# Designing a nanobody against a NifU-type protein

The target was a NifU N-terminal domain-containing protein from an unclassified member of the Acidobacteriota, a family associated with iron–sulfur cluster assembly. The binding site comprised a β-strand, a neighboring helix and the C-terminal tail that follows the helix. The binder was a nanobody of 114 residues.

Target sequence: MFTQQLLDYFYNPRNAGELPSPAITTEATNPACGDILQLSVLVKDGMIEAVRFKAQGCVASVACGSILTEIAKGKTLAEAAQIKAEDLSNSLGGLPQHSRHAALLAIDALQTVIKSAQKTPRETP

Starting nanobody: QVQLVESGGGLVQVGGSLRLSCVVSGSLSSDDVMGWYRQAPGKRREMVADIFSEHLKAYAGSVKGRFTISRDNAKKTSYLQMNNVKPEDTGVYYCRLDSEDAYWGQGTQVTVSS

Predicted structure:
Amino acid sequence: MFTQQLLDYFYNPRNAGELPSPAITTEATNPACGDILQLSVLVKDGMIEAVRFKAQGCVASVACGSILTEIAKGKTLAEAAQIKAEDLSNSLGGLPQHSRHAALLAIDALQTVIKSAQKTPRETP
Amino acid sequence: QVQLVESGGGLVQVGGSLRLSCVVSGSLSSDDVMGWYRQAPGKRREMVADIFSEHLKAYAGSVKGRFTISRDNAKKTSYLQMNNVKPEDTGVYYCRLDSEDAYWGQGTQVTVSS
Repeated sequence: MFTQQLLDYFYNPRNAGELPSPAITTEATNPACGDILQLSVLVKDGMIEAVRFKAQGCVASVACGSILTEIAKGKTLAEAAQIKAEDLSNSLGGLPQHSRHAALLAIDALQTVIKSAQKTPRETP
Repeated sequence: QVQLVESGGGLVQVGGSLRLSCVVSGSLSSDDVMGWYRQAPGKRREMVADIFSEHLKAYAGSVKGRFTISRDNAKKTSYLQMNNVKPEDTGVYYCRLDSEDAYWGQGTQVTVSS
């Protein structure tokens, strides 16, 4: 049973969309169910300045993508790396067991973009 | 000892397609990250795409939707499929492997002409 918090993030997703260069866009897929999550992240001075998401999948995938963007914005890469699937679930009032894959996929996408951003040379004068 | 050899570069018309290949000689783990970077004359080398696994990929915003990175672990090869190319895609494309250290290929030239 989905909570009212989760349904709010599904029906009223925060930060939906994508960002242009120099943002990095991650594509994470779950092969078992076909869910796809994209995160676009703009990193400036080691901090997540902007983040947007797109999700194709179930209600929980949209809600997890949406809440993740709110939690990650304004964090340093080191702080964002500490965000766990449990944090997303708790912020949505708990995920049903059959929906927990959505939180894991969202964290996979976040970890991927962080690793890729840490490899990319920064544009500096 | 690890070496990376790119191939598949060349001249391509605007709107066209090109596929780049990068073959790894030496050790390749499924945990290693493969990537493609590019450098235009007078510009810094910039990230184009990274592949962590078939299910976890990252792209520069300028190529998302047009380029696709893939890998074949049995052939120790990464691919960059470049579709709908634009003049700003012109540059030298470098394969990169991230394991305990970062390794680079020699680069392959891609030139987009009108």

Residues are numbered sequentially along each chain, without an antibody numbering scheme. All structures and effects on binding came from computation, and none was measured by experiment. Each candidate carried one substitution in the nanobody and was compared with the baseline, the best design up to that point.

## The CDR2 contact surface

For L56Y, predicted binding got much worse. The binder's Leu56 had rested between Ala28 of the target strand and Asp108 of the helix, and with tyrosine there the complex could not be modelled reliably. The longer, rigid aromatic side chain was probably too large for that space.

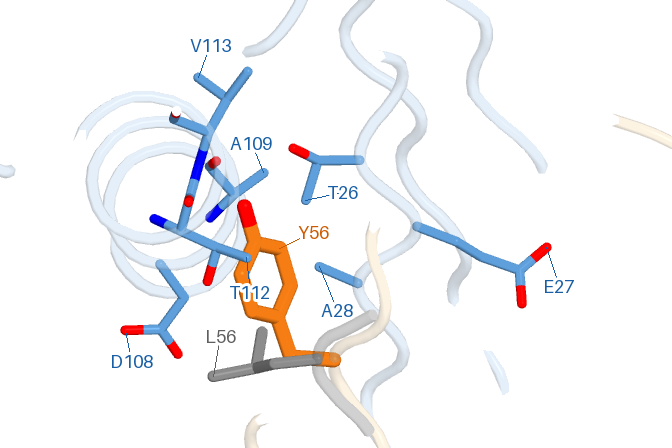
L56Y, overlaid on the baseline pose near target Ala28 and Asp108, with the old side chain gray, the new one orange and target residues blue. Throughout, dashed lines are the polar contacts of just the one model drawn; the text goes by what most predictions agree on, which may be fewer bonds.

According to the structural model, F52D greatly decreased binding. The binder's Phe52 had lain against Thr112, Lys115 and Ser116 of the target helix. With aspartate, the nanobody adopted a different pose, in which Asp52 touched target Met1 and Phe2 and hydrogen-bonded to the Phe2 backbone. A small charged group apparently could not replace the ring's broad nonpolar surface.

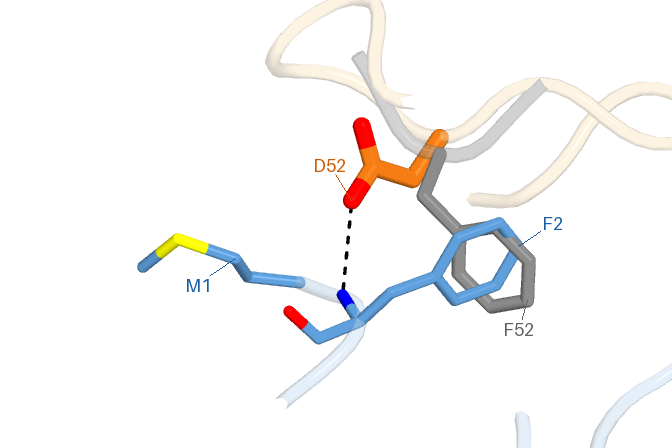
F52D beside target Met1 and Phe2, with the earlier binder overlaid on the new pose.

Predicted affinity was sharply down for A58N. Ala58 of CDR2 had only grazed target Ile24, Thr25, Thr26, Thr112 and Ser116, where strand and helix meet. The asparagine candidate gave no dependable pose, so the cause was uncertain, but its amide may have fitted poorly into this enclosed space.

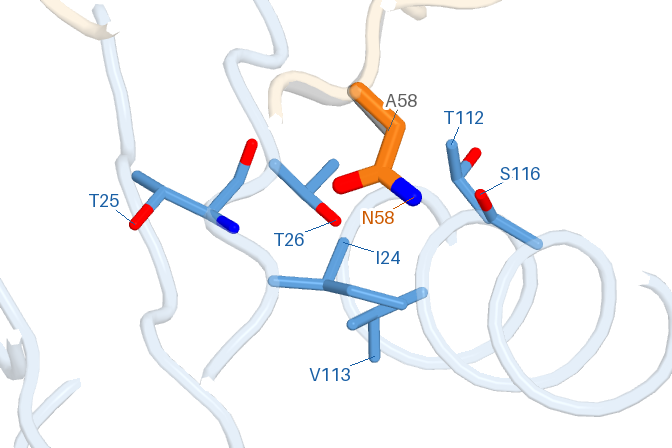
A58N, overlaid on the baseline pose among target Ile24, Thr26, Thr112 and Ser116.

## Around the target's Lys119

Applied to the baseline, R96D favored predicted binding. Arg96 of CDR3 had lain against the target's Lys119, placing like charges together. Asp96 instead formed a salt bridge with that lysine and also touched target Arg122. The binder's Asp98 lost its own bridge to Lys119, but exchanging repulsion for attraction evidently outweighed that loss. R96D was carried forward into the baseline.

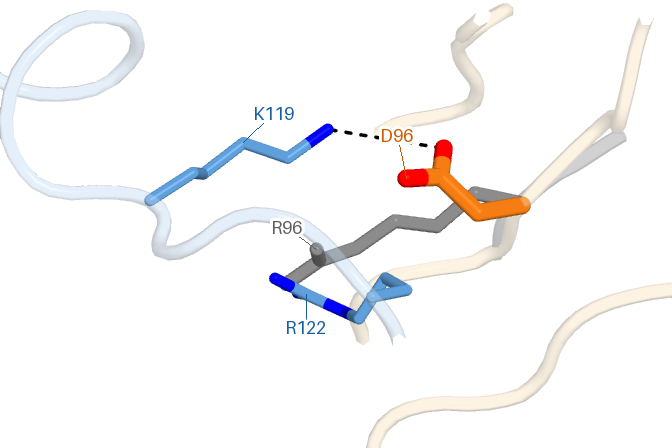
R96D with target Lys119 and Arg122.

When it came to D50S, modelled binding became far weaker. Asp50 of CDR2 had hydrogen-bonded to target Ser116 and made both close contact and a salt bridge with Lys119. The shorter, neutral serine hardly reached either, and the binder's Phe52 also lost contact with Ser116. The carboxylate appeared to secure the point where the helix gives way to the tail.

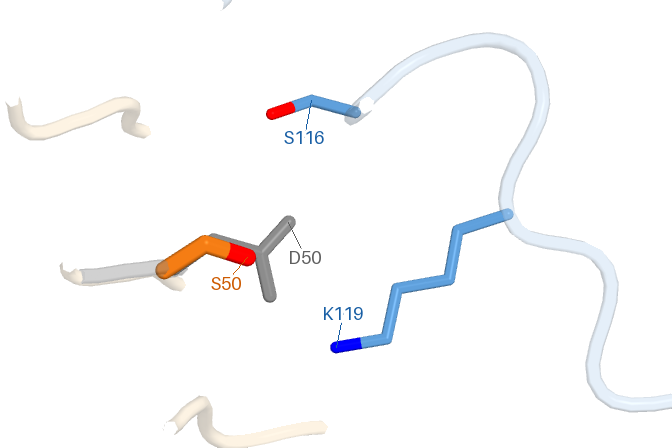
D50S with target Ser116 and Lys119.

The model indicated that G35F greatly reduced binding. Gly35 of CDR1 had made no consistent contact, whereas phenylalanine reached target Lys119. The binder's Val33, Arg45 and Leu97 also gained contacts, with Lys115, Pro121 and the Lys119 backbone respectively. However, Asp50 lost its contact and salt bridge with Lys119, and Phe52 parted from Ser116. The ring seemed to disrupt an interaction worth more than those it added.

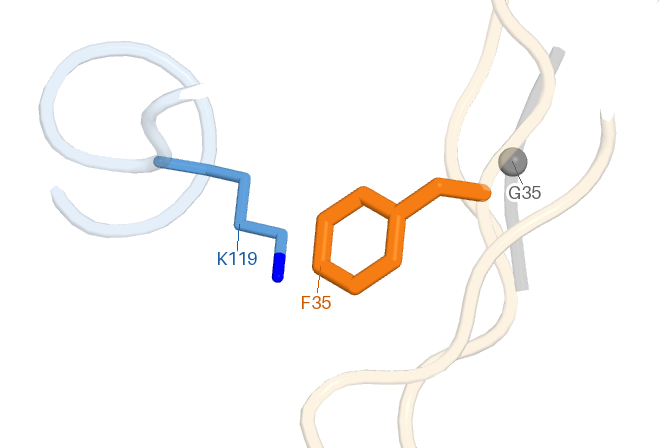
G35F with target Lys119.

For D96Y, predicted affinity was down. Tyrosine still touched target Lys119 but gave up the salt bridge and the contact with Arg122. Elsewhere, the binder's Asp50 fitted less closely against Lys119, and its Lys64 lost a hydrogen bond to target Gln38. Together with R96D, this suggested that negative charge mattered more than bulk at position 96.

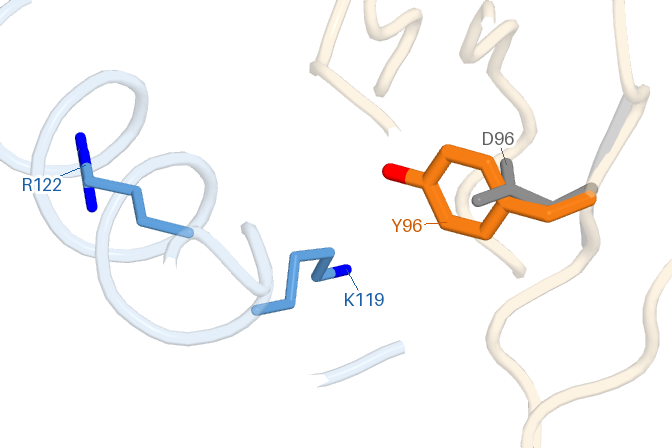
D96Y with target Lys119 and Arg122.

## CDR2 along the target strand

Introduced into the baseline, L56I strongly disfavored computed binding. In place of the fit of Leu56 against target Ala28 and Asp108, no reliable binding mode emerged. Isoleucine matches leucine in size and hydrophobicity but branches closer to the backbone, so the position probably selected for shape.

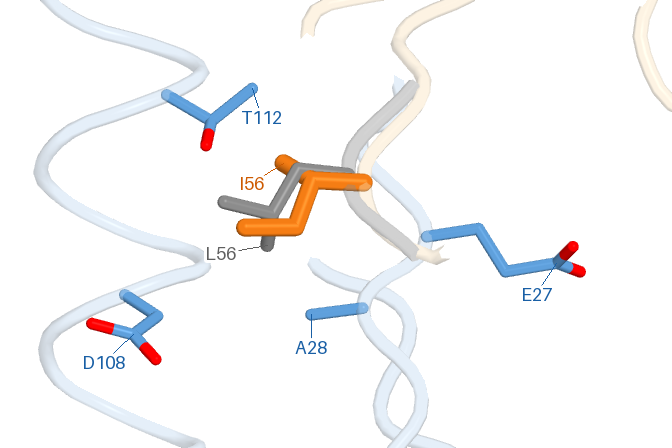
L56I with target Glu27, Ala28, Asp108 and Thr112.

With L56A, binding was predicted to be much poorer. Alanine touched target Thr112 but reached neither Ala28 nor Asp108, and a new contact between the binder's Arg45 and target Pro121 did not compensate. Larger, smaller and differently branched residues had now all fared badly, consistent with a space closely matched to leucine.

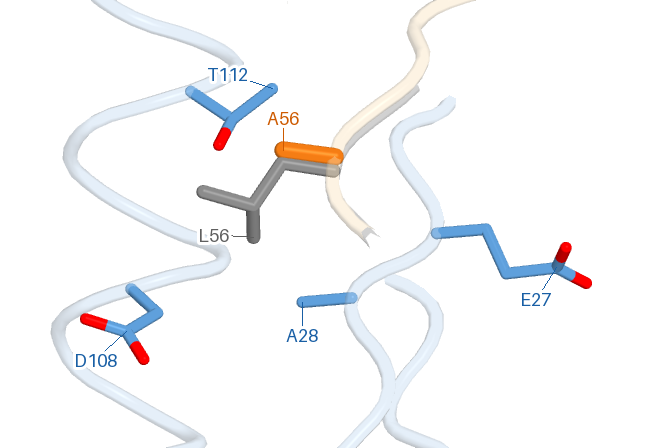
L56A with target Glu27, Ala28, Asp108 and Thr112.

According to the model, A58T increased binding. In the baseline, Ala58 rested against target Thr26 alone. Threonine nestled against Ile24, Thr26 and Ser116 and hydrogen-bonded to Thr26 and Ser116, linking strand and helix. The binder's framework residue Met47 also gained contact with Ile24. A compact side chain bearing both a methyl and a hydroxyl seemed to suit this partly polar recess in a way that asparagine had not. A58T joined R96D in the baseline.

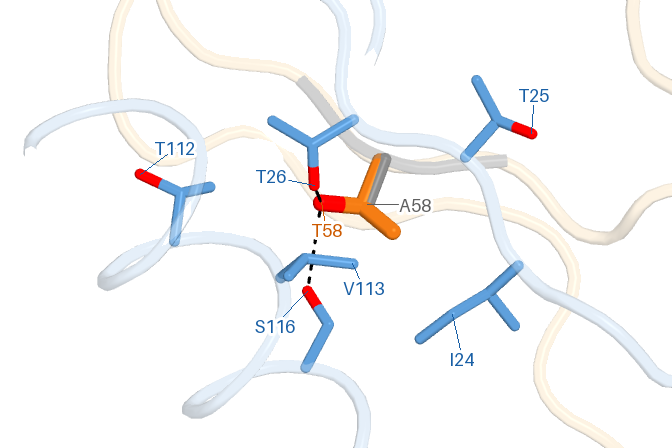
A58T among target Ile24, Thr26, Thr112 and Ser116.

The affinity predicted for H55D was far lower. The binder's His55 had made a backbone-to-backbone hydrogen bond with target Thr29 and lain against Thr29 and Pro31. The aspartate candidate could not be placed with confidence. Although aspartate has the same backbone groups, it lacks the flat ring that may have steadied this end of the strand pairing.

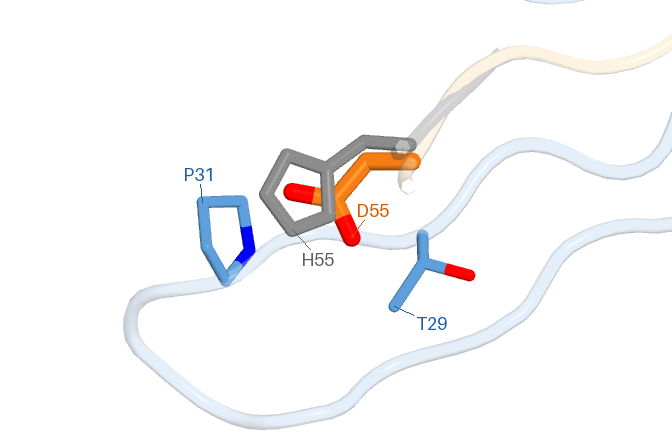
H55D, overlaid on the baseline pose near target Thr29 and Pro31.

Made in the baseline, Y59K weighed heavily against predicted binding. Lys59 kept the backbone hydrogen bond that Tyr59 of CDR2 had made with target Thr25. The losses lay elsewhere: the binder's Lys64 left Thr25, and its Asp98 lost a salt bridge that it made with target Arg122 in the baseline. The tyrosine may have supported the surrounding structure, but the local contacts did not explain so large an effect.

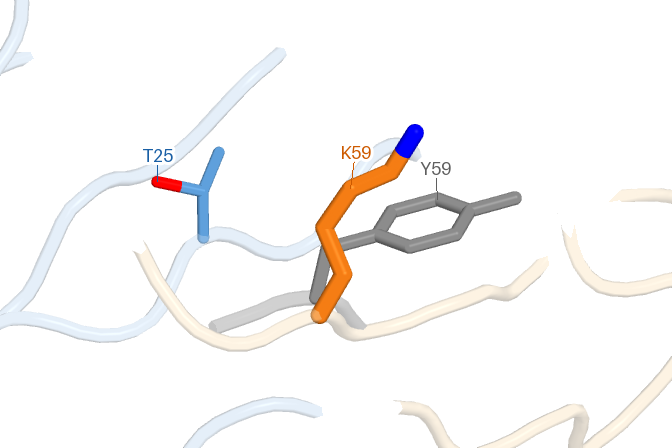
Y59K with target Thr25.

As for H55E, modelled binding got much worse. Like aspartate, glutamate yielded no trustworthy pose to replace the contacts of His55 with target Thr29 and Pro31. Extra length therefore did not rescue an acidic residue, although these candidates could not distinguish loss of the ring from an unfavorable negative charge.

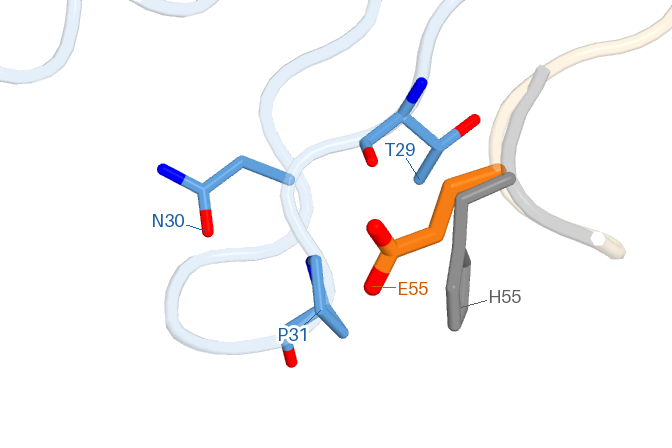
H55E, overlaid on the baseline pose near target Thr29, Asn30 and Pro31.

In the structural model, T58Y decreased binding severely. Thr58 had fitted against target Ile24, Thr26 and Ser116, whereas the tyrosine candidate had no well-defined pose. Tyrosine also carries a hydroxyl, but at the far end of a large ring. The recess probably had room for a modest step up from alanine and little more.

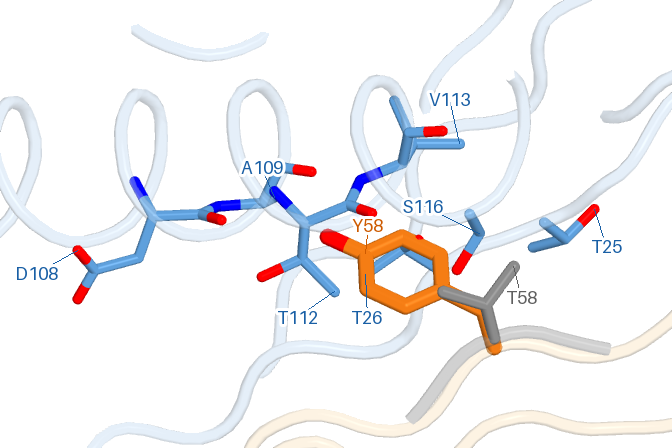
T58Y, overlaid on the baseline pose near target Thr26, Thr112, Val113 and Ser116.

Computed affinity fell steeply with K57S. Serine preserved the backbone hydrogen bond between the binder's residue 57 and target Glu27, while the adjacent Thr58 gained contact with Thr112 and lost its hydrogen bond to Thr26. This suggested a shift in the CDR2 strand. Lysine might also have offered general attraction to Glu27, although no salt bridge was seen and the size of the loss remained partly unexplained.

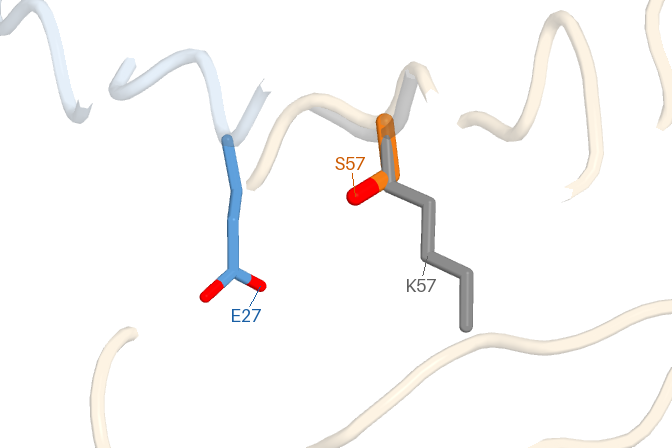
K57S with target Glu27.

## The face of the target helix

Applied to the baseline, F52L disfavored predicted binding. The binder's Phe52 covered target Thr112 and Lys115, but leucine made no lasting contact with the target. The binder's Val33 came against Lys115 instead, and Asp50 lost its close fit with Lys119. Hydrophobicity alone seemed insufficient without the ring's reach.

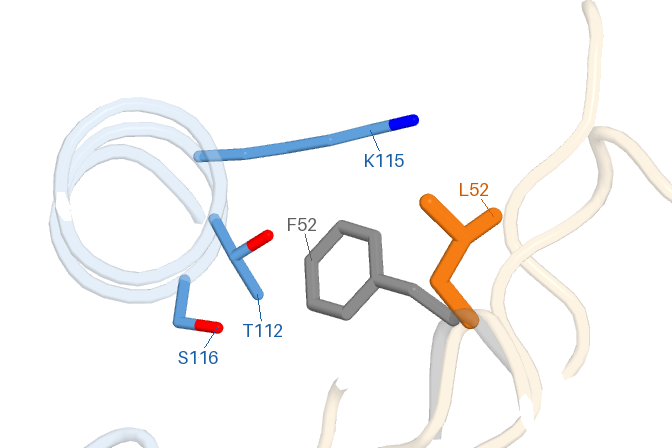
F52L with target Thr112, Lys115 and Ser116.

When it came to F52I, predicted binding also got worse. Isoleucine retained contact with target Thr112 but not Lys115, which again met the binder's Val33. Asp50 loosened against Lys119, and Thr58 lost its hydrogen bond to Ser116. Both aliphatic residues cost less than aspartate had in the earlier baseline, suggesting that the helix preferred a nonpolar partner and was best covered by the aromatic ring.

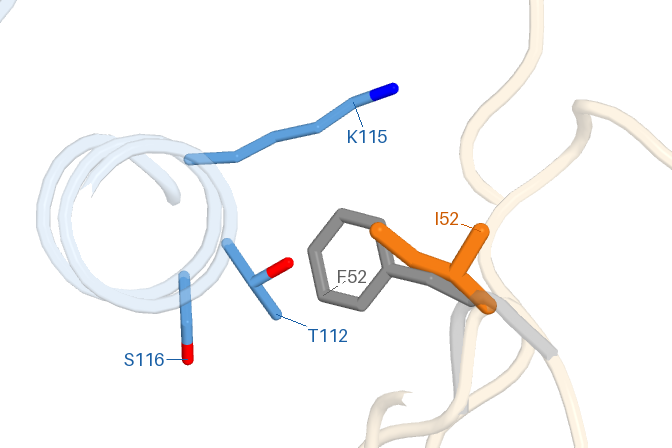
F52I with target Thr112, Lys115 and Ser116.

## The complex as a whole

The best design was A58T/R96D, which was predicted to bind better than the starting nanobody and had a confidently modelled interface.

Its sequence: QVQLVESGGGLVQVGGSLRLSCVVSGSLSSDDVMGWYRQAPGKRREMVADIFSEHLKTYAGSVKGRFTISRDNAKKTSYLQMNNVKPEDTGVYYCDLDSEDAYWGQGTQVTVSS

CDR2 ran along the target strand, while Asp96 formed salt bridges with target Lys119 and Arg122, and Asp98 with Arg122. The framework residues Tyr37, Arg45 and Trp104 lay against the target's tail between Lys119 and Thr124.

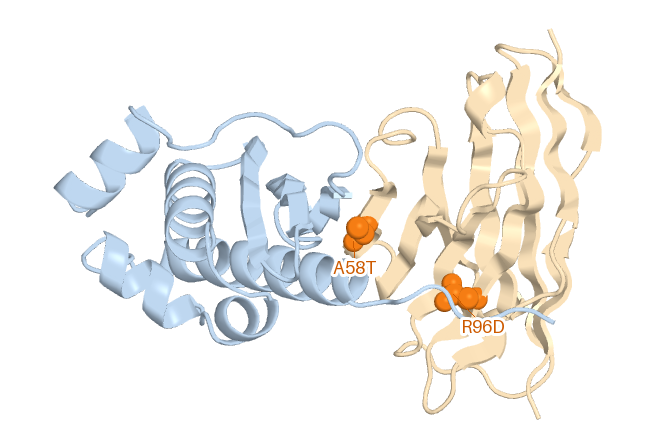
The complete A58T/R96D complex, with the target pale blue, the binder pale orange and the substituted side chains as orange spheres.

## What the target wanted from a binder

Along the target strand, the predictions favored backbone pairing of binder residues 55, 57 and 59 with Thr29, Glu27 and Thr25. Side chains mattered there too: histidine was preferred to acids at 55, lysine to serine at 57, and tyrosine to lysine at 59. Between strand and helix, they favored leucine at 56 and the small hydroxyl-bearing threonine at 58. The helix face was best served by phenylalanine at 52, and the basic tail by aspartates at 50 and 96.

The predictions argued against positive charge at 96, a bulky ring at 35, 56 or 58, asparagine at 58, and smaller or reshaped side chains at 50, 52 and 56. Overall, they favored preserving the close fit of CDR2, filling the recess at 58 modestly, and meeting the target's Lys119 and Arg122 with negative charge.